The binder covers a patch of a bacterial RNA-binding S4 domain-containing protein where a helix, bearing both acidic and small nonpolar side chains, lies beside short strands and glycine-rich loops.

The target's sequence is: MMDIPIRDEVIRLGQFLKLANLIDSGSEAKAVIADGSVQVNGEVETRRGRQLRVDDVVTVGGQSARVIAE

The starting binder is an antibody Fv: VH: EVQLVESGGGLVKPGGSLRLSCAASGFTLDGTPSHWVRQTPEKRLEWVATISGTDGSTYFPDSVKGRFTISRDNAKNSLYLQMNSLRAEDTAVYYCARPYYQYVGGVSRLTDVWGQGTTVTVSS VL: DIVMTQTPLSLSVTPGQPASISCKSSQRPKFKIFSRFLNWYLQKPGQSPQLLIYYISNRASGVPDRFSGSGSGTDFTLKISRVEAEDVGVYYCMQRLYGQLTFGGGTKVEIK

The two are predicted to dock like this:
């Protein structure tokens, strides 16, 4: 599991996927989130704008990343 | 335990209609996509319909588009496949299926849930 | 349309020996992440398909570690390190792309 620091208190799911290098572009994030293949804390999330905070875990394509503080 | 159970299969003449049902228990259908997949007498698996778990968008291959519709009733926790203008090549065992994610100890694990299938025979 | 080609069509294996099944996609998905949405299923005689491997190489719950998956791009492989009698059945690969599911033609595995 990768630990990915964020500079603000929250980050949107689509931005986090790109920050964590789990996807290459916003278009890819939109597609994979809408596909139902992205989970936040073990639950499927289809909202690209879902807000994530420290200790939230995102899983896609068999890879997981955790939000941590800078 | 988690389970999907299909029903509504039978013998139907070409041009006829059938409605298949898929009842879910042990989990809810909303939130993830749900699928109908059929297995032909030749044992090929063919996808026939998907409904989005959230906005209800539907998807079909060209072979059934315009003839089949898929719907979900969240109150009854059930999935439906309406099949119209049936043809001999629609003869198959029809399964409902969907991913089922378990989150244990900070790890997401996938298992699929498949029903046991319901048989549709299209014959004169 | 994407076509998933499996080879061989059938495989007869001495118990305890390895087996390998190939799955090839006719084209690469537009977005790289979707090339990872490749699953393997086993359908034992008289049963529904069951998930063995998801996202190329992850074993589903309860699947023995003698099953492994690998691959990238358009070429994917399922390996069984030592085939057992309970492994008999038809194996299918499946790629999931934009709600569309595309299955391979199947590989029948038998014990000789």
């Amino acid at each position: 599991m990768m630990d990915i620091p964020i500079r603000d208190e929250v980050i949107r799911l689509g931005q986090f996927l790109k920050l964590a290098n789990l996807i290459d572009s916003g278009s890819e994030a939109k597609a994979v989130i809408a596909d139902g293949s992205v989970q936040v804390n073990g639950e499927v999330e289809t909202r690209r704008g879902r807000q994530l905070r420290v200790d939230d875990v995102v899983t896609v394509g068999g890879q997981s990343a955790r939000v941590i503080a800078e | 335990e988690v389970q999907l159970v299909e029903s509504g299969g039978g013998l139907v003449k070409p041009g006829g209609s059938l409605r298949l049902s898929c009842a879910a228990s042990g989990f809810t259908l909303d939130g993830t996509p749900s699928h109908w997949v059929r297995q032909t007498p030749e044992k090929r698996l063919e996808w026939v319909a998907t409904i989005s778990g959230t906005d209800g968008s539907t998807y079909f291959p060209d072979s059934v588009k315009g003839r089949f519709t898929i719907s979900r009733d969240n109150a009854k926790n059930s999935l439906y496949l309406q099949m119209n203008s049936l043809r001999a090549e629609d003869t198959a065992v029809y399964y409902c299926a969907r991913p089922y994610y378990q989150y244990v100890g900070g790890v997401s694990r996938l298992t699929d849930v498949w029903g046991q299938g319901t048989t549709v025979t299209v014959s004169s | 349309d994407i076509v998933m080609t499996q080879t061989p069509l059938s495989l007869s294996v001495t118990p305890g020996q390895p087996a390998s099944i190939s799955c090839k996609s006719s084209q690469r998905p537009k977005f790289k992440i979707f090339s990872r949405f490749l699953n393997w299923y086993l359908q034992k005689p008289g049963q529904s398909p069951q998930l063995l491997i998801y996202y190329i190489s992850n074993r589903a719950s309860g699947v023995p570690d003698r099953f492994s998956g690998s691959g990238s791009g358009t070429d994917f492989t399922l390996k069984i390190s030592r085939v057992e009698a309970e492994d008999v059945g038809v194996y299918y690969c499946m790629q999931r792309l934009y709600g569309q599911l595309t299955f391979g033609g199947g590989t029948k595995v038998e014990i000789k």

Residues are numbered sequentially along each chain. Binder residues are marked heavy or light, and all others are the target's. Every structure and every shift in binding here is computed, not measured. Each mutant is made from and compared with the incumbent, the best design so far.

Should light Ile33Val/Arg96Gly be avoided? Yes, predicted binding drops. In the incumbent, light Ile33 in CDR-L1 lies against Glu28, Val32 and Val60, while light Arg96 in CDR-L3 forms a salt bridge with Asp35 and a hydrogen bond with Ser37. The mutant has no reliable pose. Glycine cannot make the arginine's bonds, but the shorter valine may share the blame.

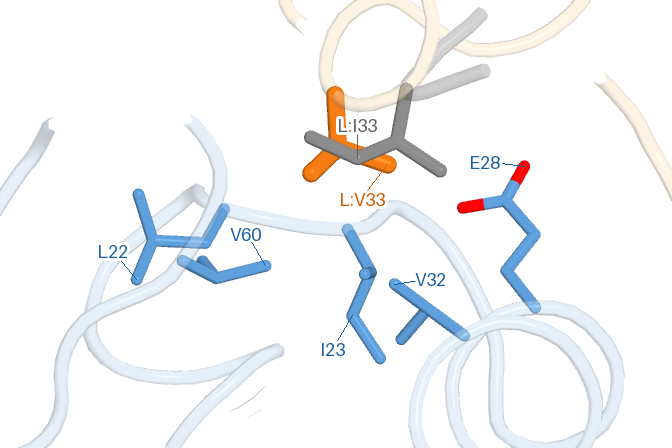
Light Ile33Val is shown with the old side chain gray, the new one orange, and target residues, including Glu28, Val32 and Val60, blue. Only one of the repeated predictions is pictured each time, with dashes for its possible hydrogen bonds; the text counts only contacts that most of the models share.

Does light Phe34Asp improve, impair or maintain binding? It likely impairs it severely. This CDR-L1 ring rests on Ala31, Val32 and Asp35 of the helix. The mutant's placement is uncertain, but aspartate would remove nonpolar cover and bring a negative charge close to Asp35.

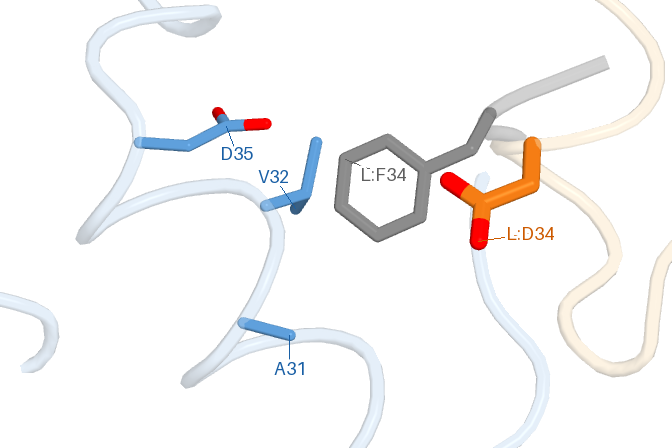
Light Phe34Asp appears beside the target's Ala31, Val32 and Asp35.

Does light Phe37Gln hurt or help? It is predicted to hurt badly. The phenylalanine, also in CDR-L1, lies over Ser37 and Gly61. A flexible, polar glutamine probably covers these small residues less well than a flat ring, though no dependable pose confirms this.

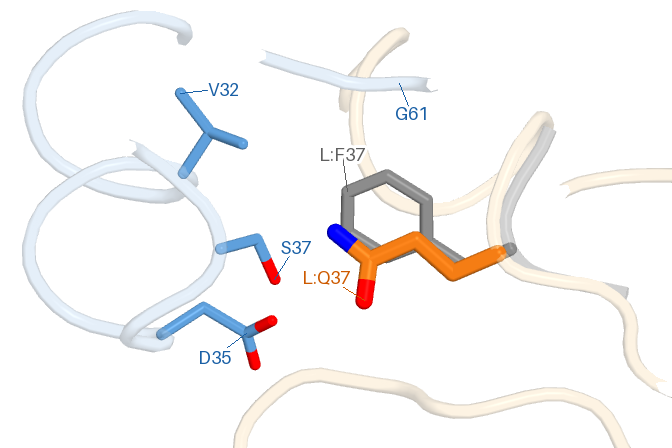
Light Phe37Gln is laid onto the incumbent's pose near the target's Val32, Asp35, Ser37 and Gly61.

Is heavy Tyr103Leu with light Lys32Tyr a pairing to avoid? Yes, modelled binding falls sharply. Heavy Tyr103 in CDR-H3 sits against the loop at Asn41 and Gly42, and light Lys32 grazes the acidic Asp24 and Glu28. Losing either the ring or the positive charge could matter, and the mutant cannot be placed with confidence.

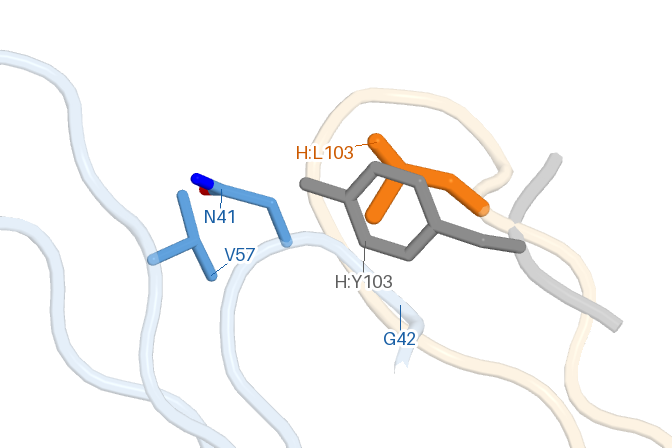
Heavy Tyr103Leu is shown with the target's Asn41, Gly42 and Val57.

Would light Tyr55Arg improve, impair or maintain binding? A large impairment is expected. This CDR-L2 tyrosine covers Gly61 and Gly62, where the lack of side chains leaves backbone open to a ring. Arginine presumably fits that surface poorly, although its own contacts are uncertain.

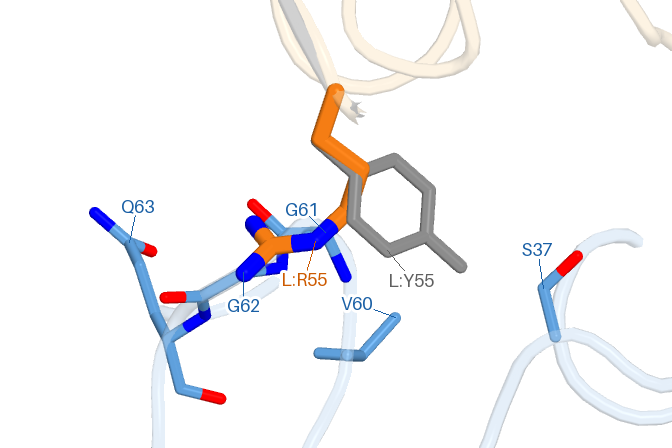
Light Tyr55Arg is overlaid on the incumbent's pose beside the target's Ser37 and Val60 through Gln63.

Does heavy Gly31Ser help or hurt? Neither, by prediction, so the incumbent stays. Glycine and serine alike only brush Val44 from CDR-H1, and the added hydroxyl appears to find nothing useful to do.

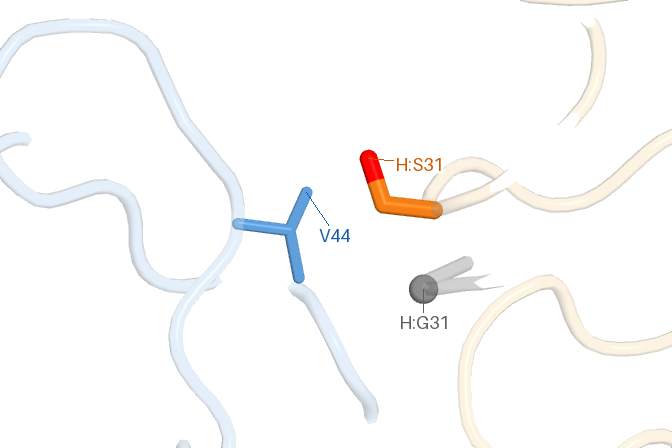
Heavy Gly31Ser is shown near the target's Val44.

Should heavy Tyr103Leu with light Ile33Asn be avoided? Yes, computed binding drops. The pair removes the ring on Asn41 and Gly42 and puts an amide where isoleucine meets Val32 and Val60. With no trustworthy pose and neither change tested alone, the loss cannot be divided between them.

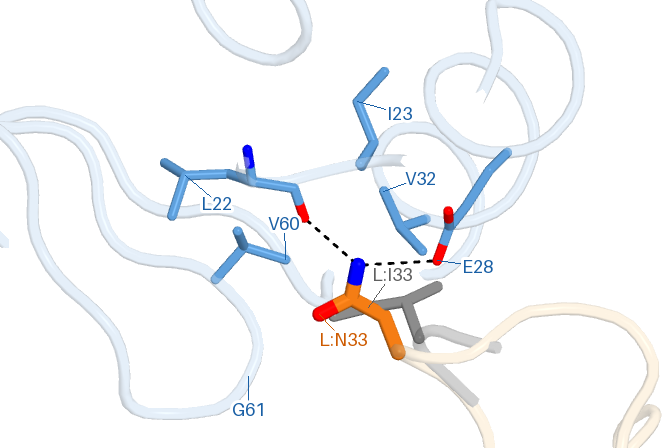
Light Ile33Asn appears among target residues including Glu28, Val32 and Val60.

Is binding improved, impaired or maintained by light Phe37His/Tyr55Phe? It is likely much impaired. The two original rings together cover Ser37, Gly61 and Gly62. Histidine is smaller and more polar than phenylalanine, and the second change removes a hydroxyl. The new contacts are unresolved, but simply keeping both positions aromatic seems insufficient.

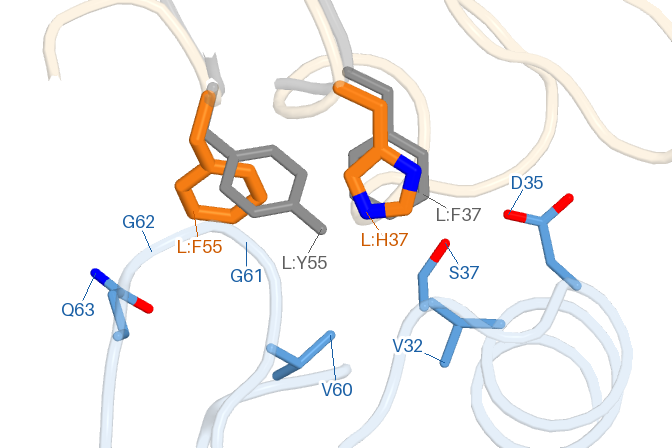
Light Phe37His/Tyr55Phe is laid onto the incumbent's pose, with target residues including Ser37, Gly61 and Gly62.

Does heavy Thr32Ser with light Phe31Tyr hurt or help? Neither: predicted binding is about the same, and the pair is not kept. Heavy position 32 loses a faint touch on Val44, while light Tyr31 lies on Ser27, Glu28 and Ala31 just as the phenylalanine does.

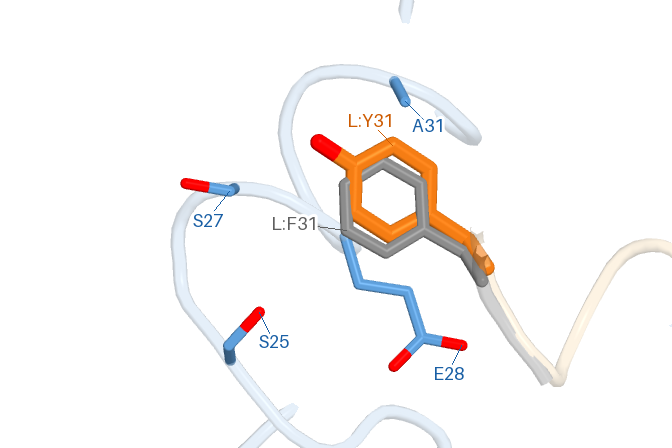
Light Phe31Tyr is shown with the target's Ser25, Ser27, Glu28 and Ala31.

Should heavy Gly31Lys with light Ile33Thr be avoided? No, it boosts predicted binding and becomes the incumbent. Heavy Lys31 is long enough to settle against Val44. Light Thr33 keeps the backbone hydrogen bond to Glu28 and the contact with Val60, and its hydroxyl adds a hydrogen bond to Glu28. Next door, light Lys32 now bonds to the backbone of Asn21, rests on Ile23 and uses its own backbone to bond with Glu28. Either change, or both, could account for the gain.

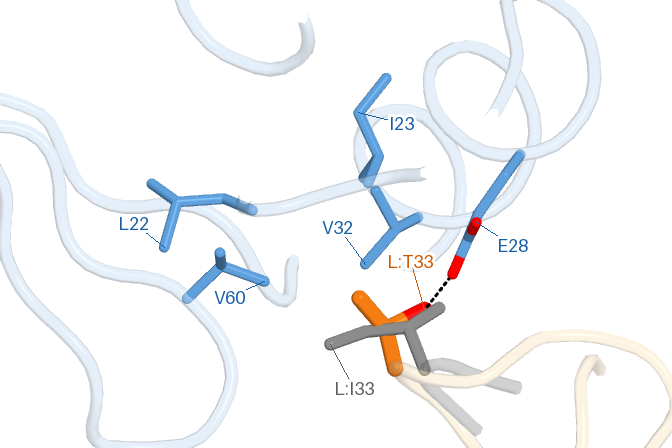
Light Ile33Thr appears with the target's Leu22, Ile23, Glu28, Val32 and Val60.

Does heavy Ser108Val with light Phe31Tyr improve, impair or maintain binding? It likely improves it, and both changes are carried forward. In CDR-H3, heavy Val108 trades serine's hydrogen bond to Gln39 for packing against that residue, and still touches Thr59. Light Tyr31 keeps the ring's contacts on the helix. The tyrosine's earlier appearance in a neutral pair points toward the valine, but the backgrounds differ and nothing isolates it.

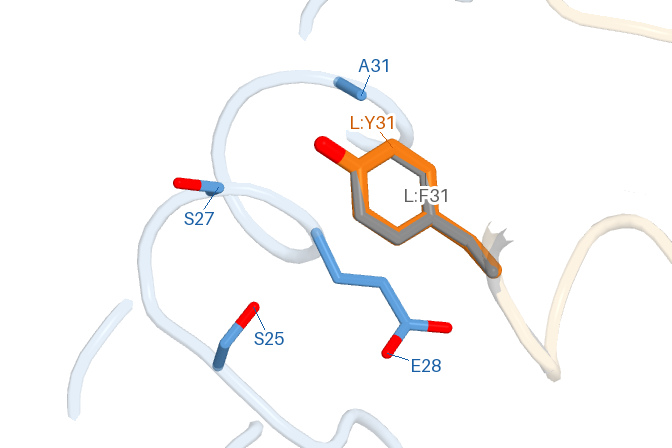
Light Phe31Tyr is drawn beside the target's Ser25, Ser27, Glu28 and Ala31.

Does light Phe34Leu/Leu97Asp help or hurt? It is expected to hurt greatly. Light Leu34 only skims Val32 and Asp35 and no longer reaches Ala31, while light Asp97 loses the leucine's slight touch on Asp35. Light Lys32 also lets go of Asn21 and Ile23, although light Thr33 gains contacts. Both replacements of light Phe34 thus accompany large losses, which suggests the ring matters, though here an added acid near Asp35 may contribute.

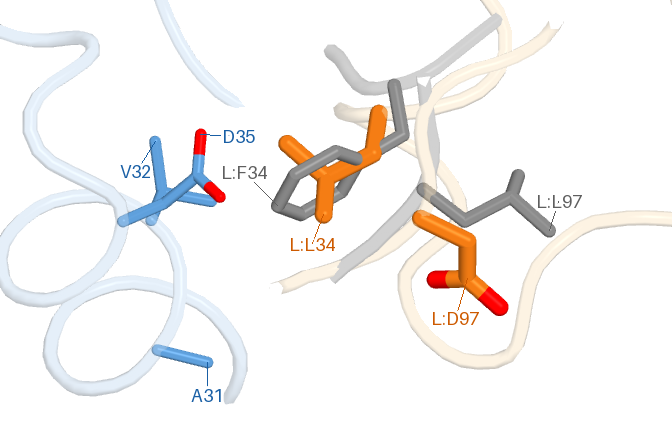
Light Phe34Leu/Leu97Asp is shown with the target's Ala31, Val32 and Asp35.

Is light Tyr98Pro a change to avoid? No, modelled binding rises, and this mutant is the new incumbent. The CDR-L3 tyrosine lies against Ala31 and Asp35, whereas proline hardly reaches Ala31, and heavy Pro33 now meets Asp35. Proline may stiffen the loop or make room for the helix, but the contacts alone do not explain the gain.

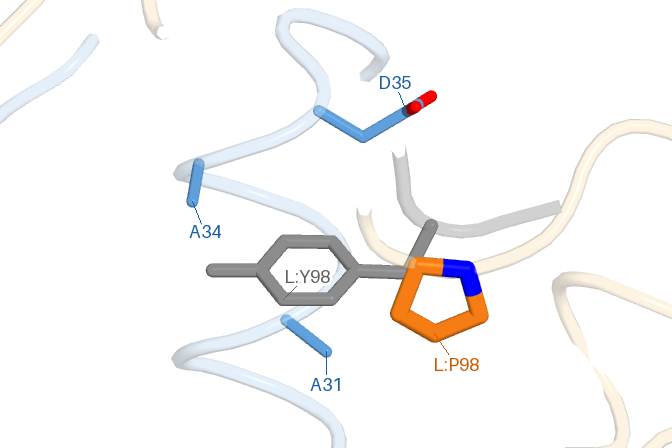
Light Tyr98Pro appears near the target's Ala31, Ala34 and Asp35.

Would heavy Thr32Leu/Tyr101Asp improve, impair or maintain binding? It likely impairs it. Heavy Leu32 firms up a marginal contact with Gly36, but heavy Asp101 makes no lasting contact where the tyrosine covers Gln39 and Val44. Heavy Tyr103 shifts from Asn41 and Gly42 to Gly62, and heavy Val108 leaves Gln39, so the pair seems to unsettle CDR-H3 more widely.

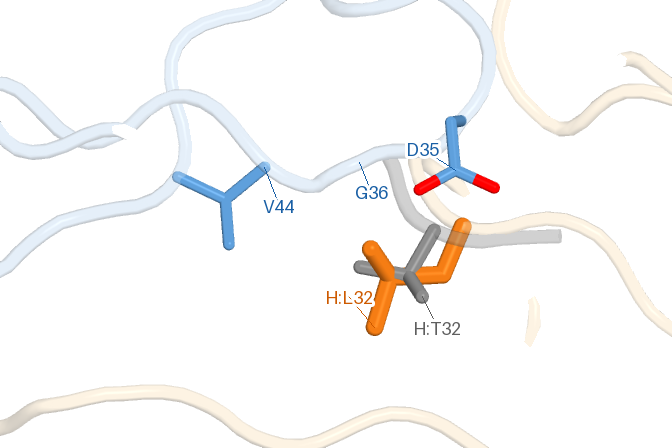
Heavy Thr32Leu is shown with the target's Asp35, Gly36 and Val44.

Does heavy Tyr103Arg with light Arg96Gln hurt or help? The prediction is that it hurts severely. Heavy Arg103 only grazes the loop that the tyrosine rests on. Light Gln96 hydrogen-bonds to Asp35 and Ser37 but, being neutral, cannot keep the salt bridge. Both losses are plausible causes, and new contacts elsewhere, with Val32, Ala34 and Gln63, do not compensate.

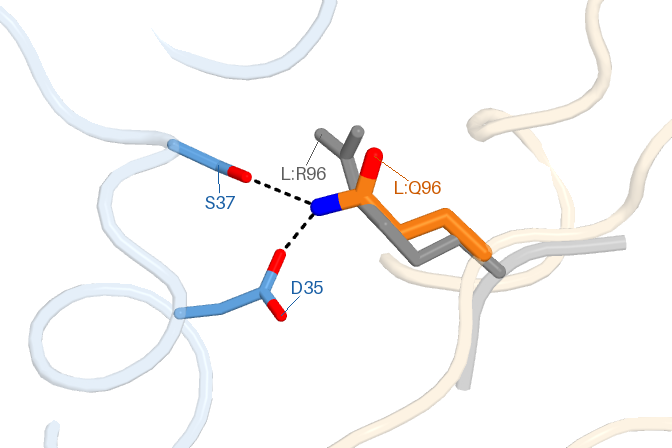
Light Arg96Gln appears beside the target's Asp35 and Ser37.

Should light Leu97Lys be avoided? Yes, predicted binding drops. The leucine lies at the edge of Asp35, yet lysine forms no steady contact despite its complementary charge. Heavy Pro33 loses Asp35, light Tyr31 its hydrogen bond to Ser27, and light Phe37 its contact with Gly61, suggesting an indirect effect on how the binder sits.

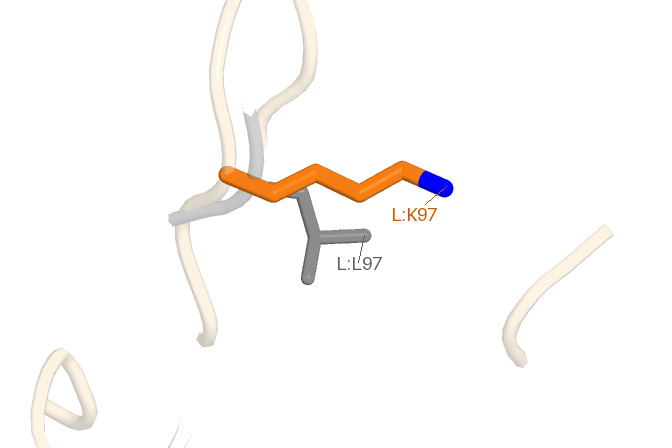
Light Leu97Lys is shown with no target residue close enough to draw.

Does heavy Pro33Gly improve, impair or maintain binding? It likely maintains it, and the incumbent stands. Glycine retains only a faint touch on Asp35, while heavy Thr54 picks up Ala34 and light Thr33 picks up Val32. The proline's packing therefore looks dispensable or readily offset.

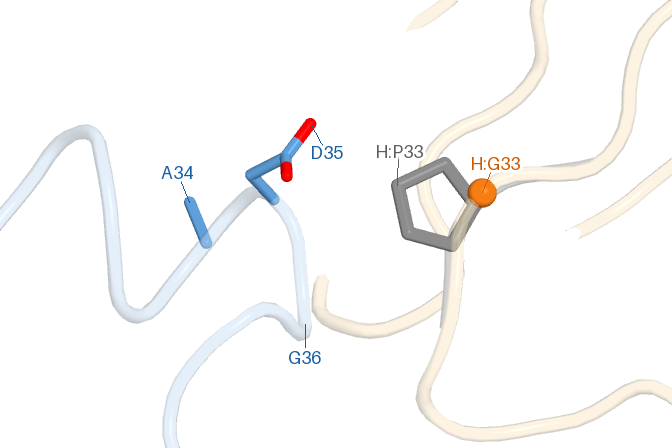
Heavy Pro33Gly is drawn with the target's Ala34, Asp35 and Gly36.

Does heavy Thr32Val with light Thr33His help or hurt? It is computed to hurt considerably. Heavy Val32 sits more closely on Val44 than threonine does. Light His33 keeps the backbone bond to Glu28 but exchanges the side-chain bond for one to Ser37, and presses on Val32. Light Phe34 loses Val32 and light Phe37 loses Ser37 and Gly61, so the bulkier histidine may be crowding out its neighbours, though it is not tested alone.

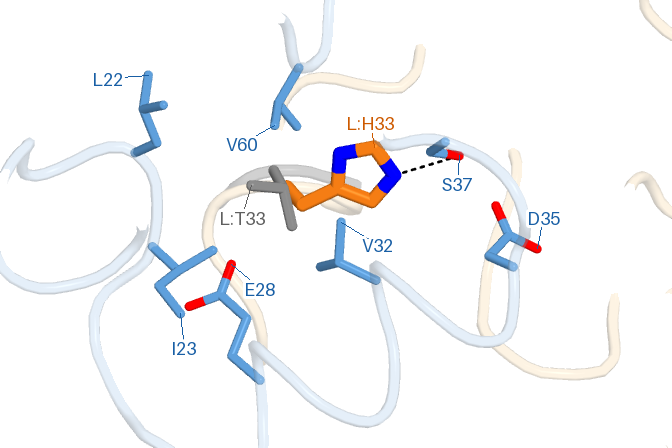
Light Thr33His appears among target residues including Glu28, Val32 and Ser37.

The best design overall carries heavy Gly31Lys/Ser108Val and light Phe31Tyr/Ile33Thr/Tyr98Pro. Its interface is modelled with confidence, and it is predicted to bind far better than the start.

Its sequence is: VH: EVQLVESGGGLVKPGGSLRLSCAASGFTLDKTPSHWVRQTPEKRLEWVATISGTDGSTYFPDSVKGRFTISRDNAKNSLYLQMNSLRAEDTAVYYCARPYYQYVGGVVRLTDVWGQGTTVTVSS VL: DIVMTQTPLSLSVTPGQPASISCKSSQRPKYKTFSRFLNWYLQKPGQSPQLLIYYISNRASGVPDRFSGSGSGTDFTLKISRVEAEDVGVYYCMQRLPGQLTFGGGTKVEIK

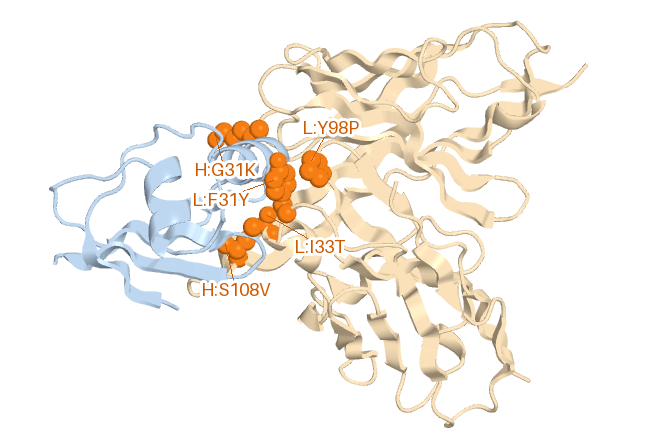
The whole final complex shows the target in pale blue, the binder in pale orange, and side chains that differ from the start as orange spheres.

Against this target, the predictions favor aromatic rings over small side chains and exposed backbone: light Tyr31 and Phe34 on the helix, light Phe37 and Tyr55 around Gly61, heavy Tyr101 on Gln39 and Val44, and heavy Tyr103 on Asn41 and Gly42. They also favor a partner for each acid, with light Arg96 on Asp35, light Lys32 on Asp24 and the compact light Thr33 on Glu28. Proline is preferred at light 98, and heavy Lys31 and Val108 add packing, though each of those two arrives as part of a pair. Heavy positions 32 and 33 appear to tolerate serine and glycine, respectively.

The predictions argue against replacing light Phe34 with an acid, light Phe37 or Tyr55 with a flexible polar side chain, or light Leu97 with a charged one. On the evidence of paired changes, they also discourage giving up light Arg96 or the tyrosines at heavy 101 and 103, and placing a bulky ring at light 33.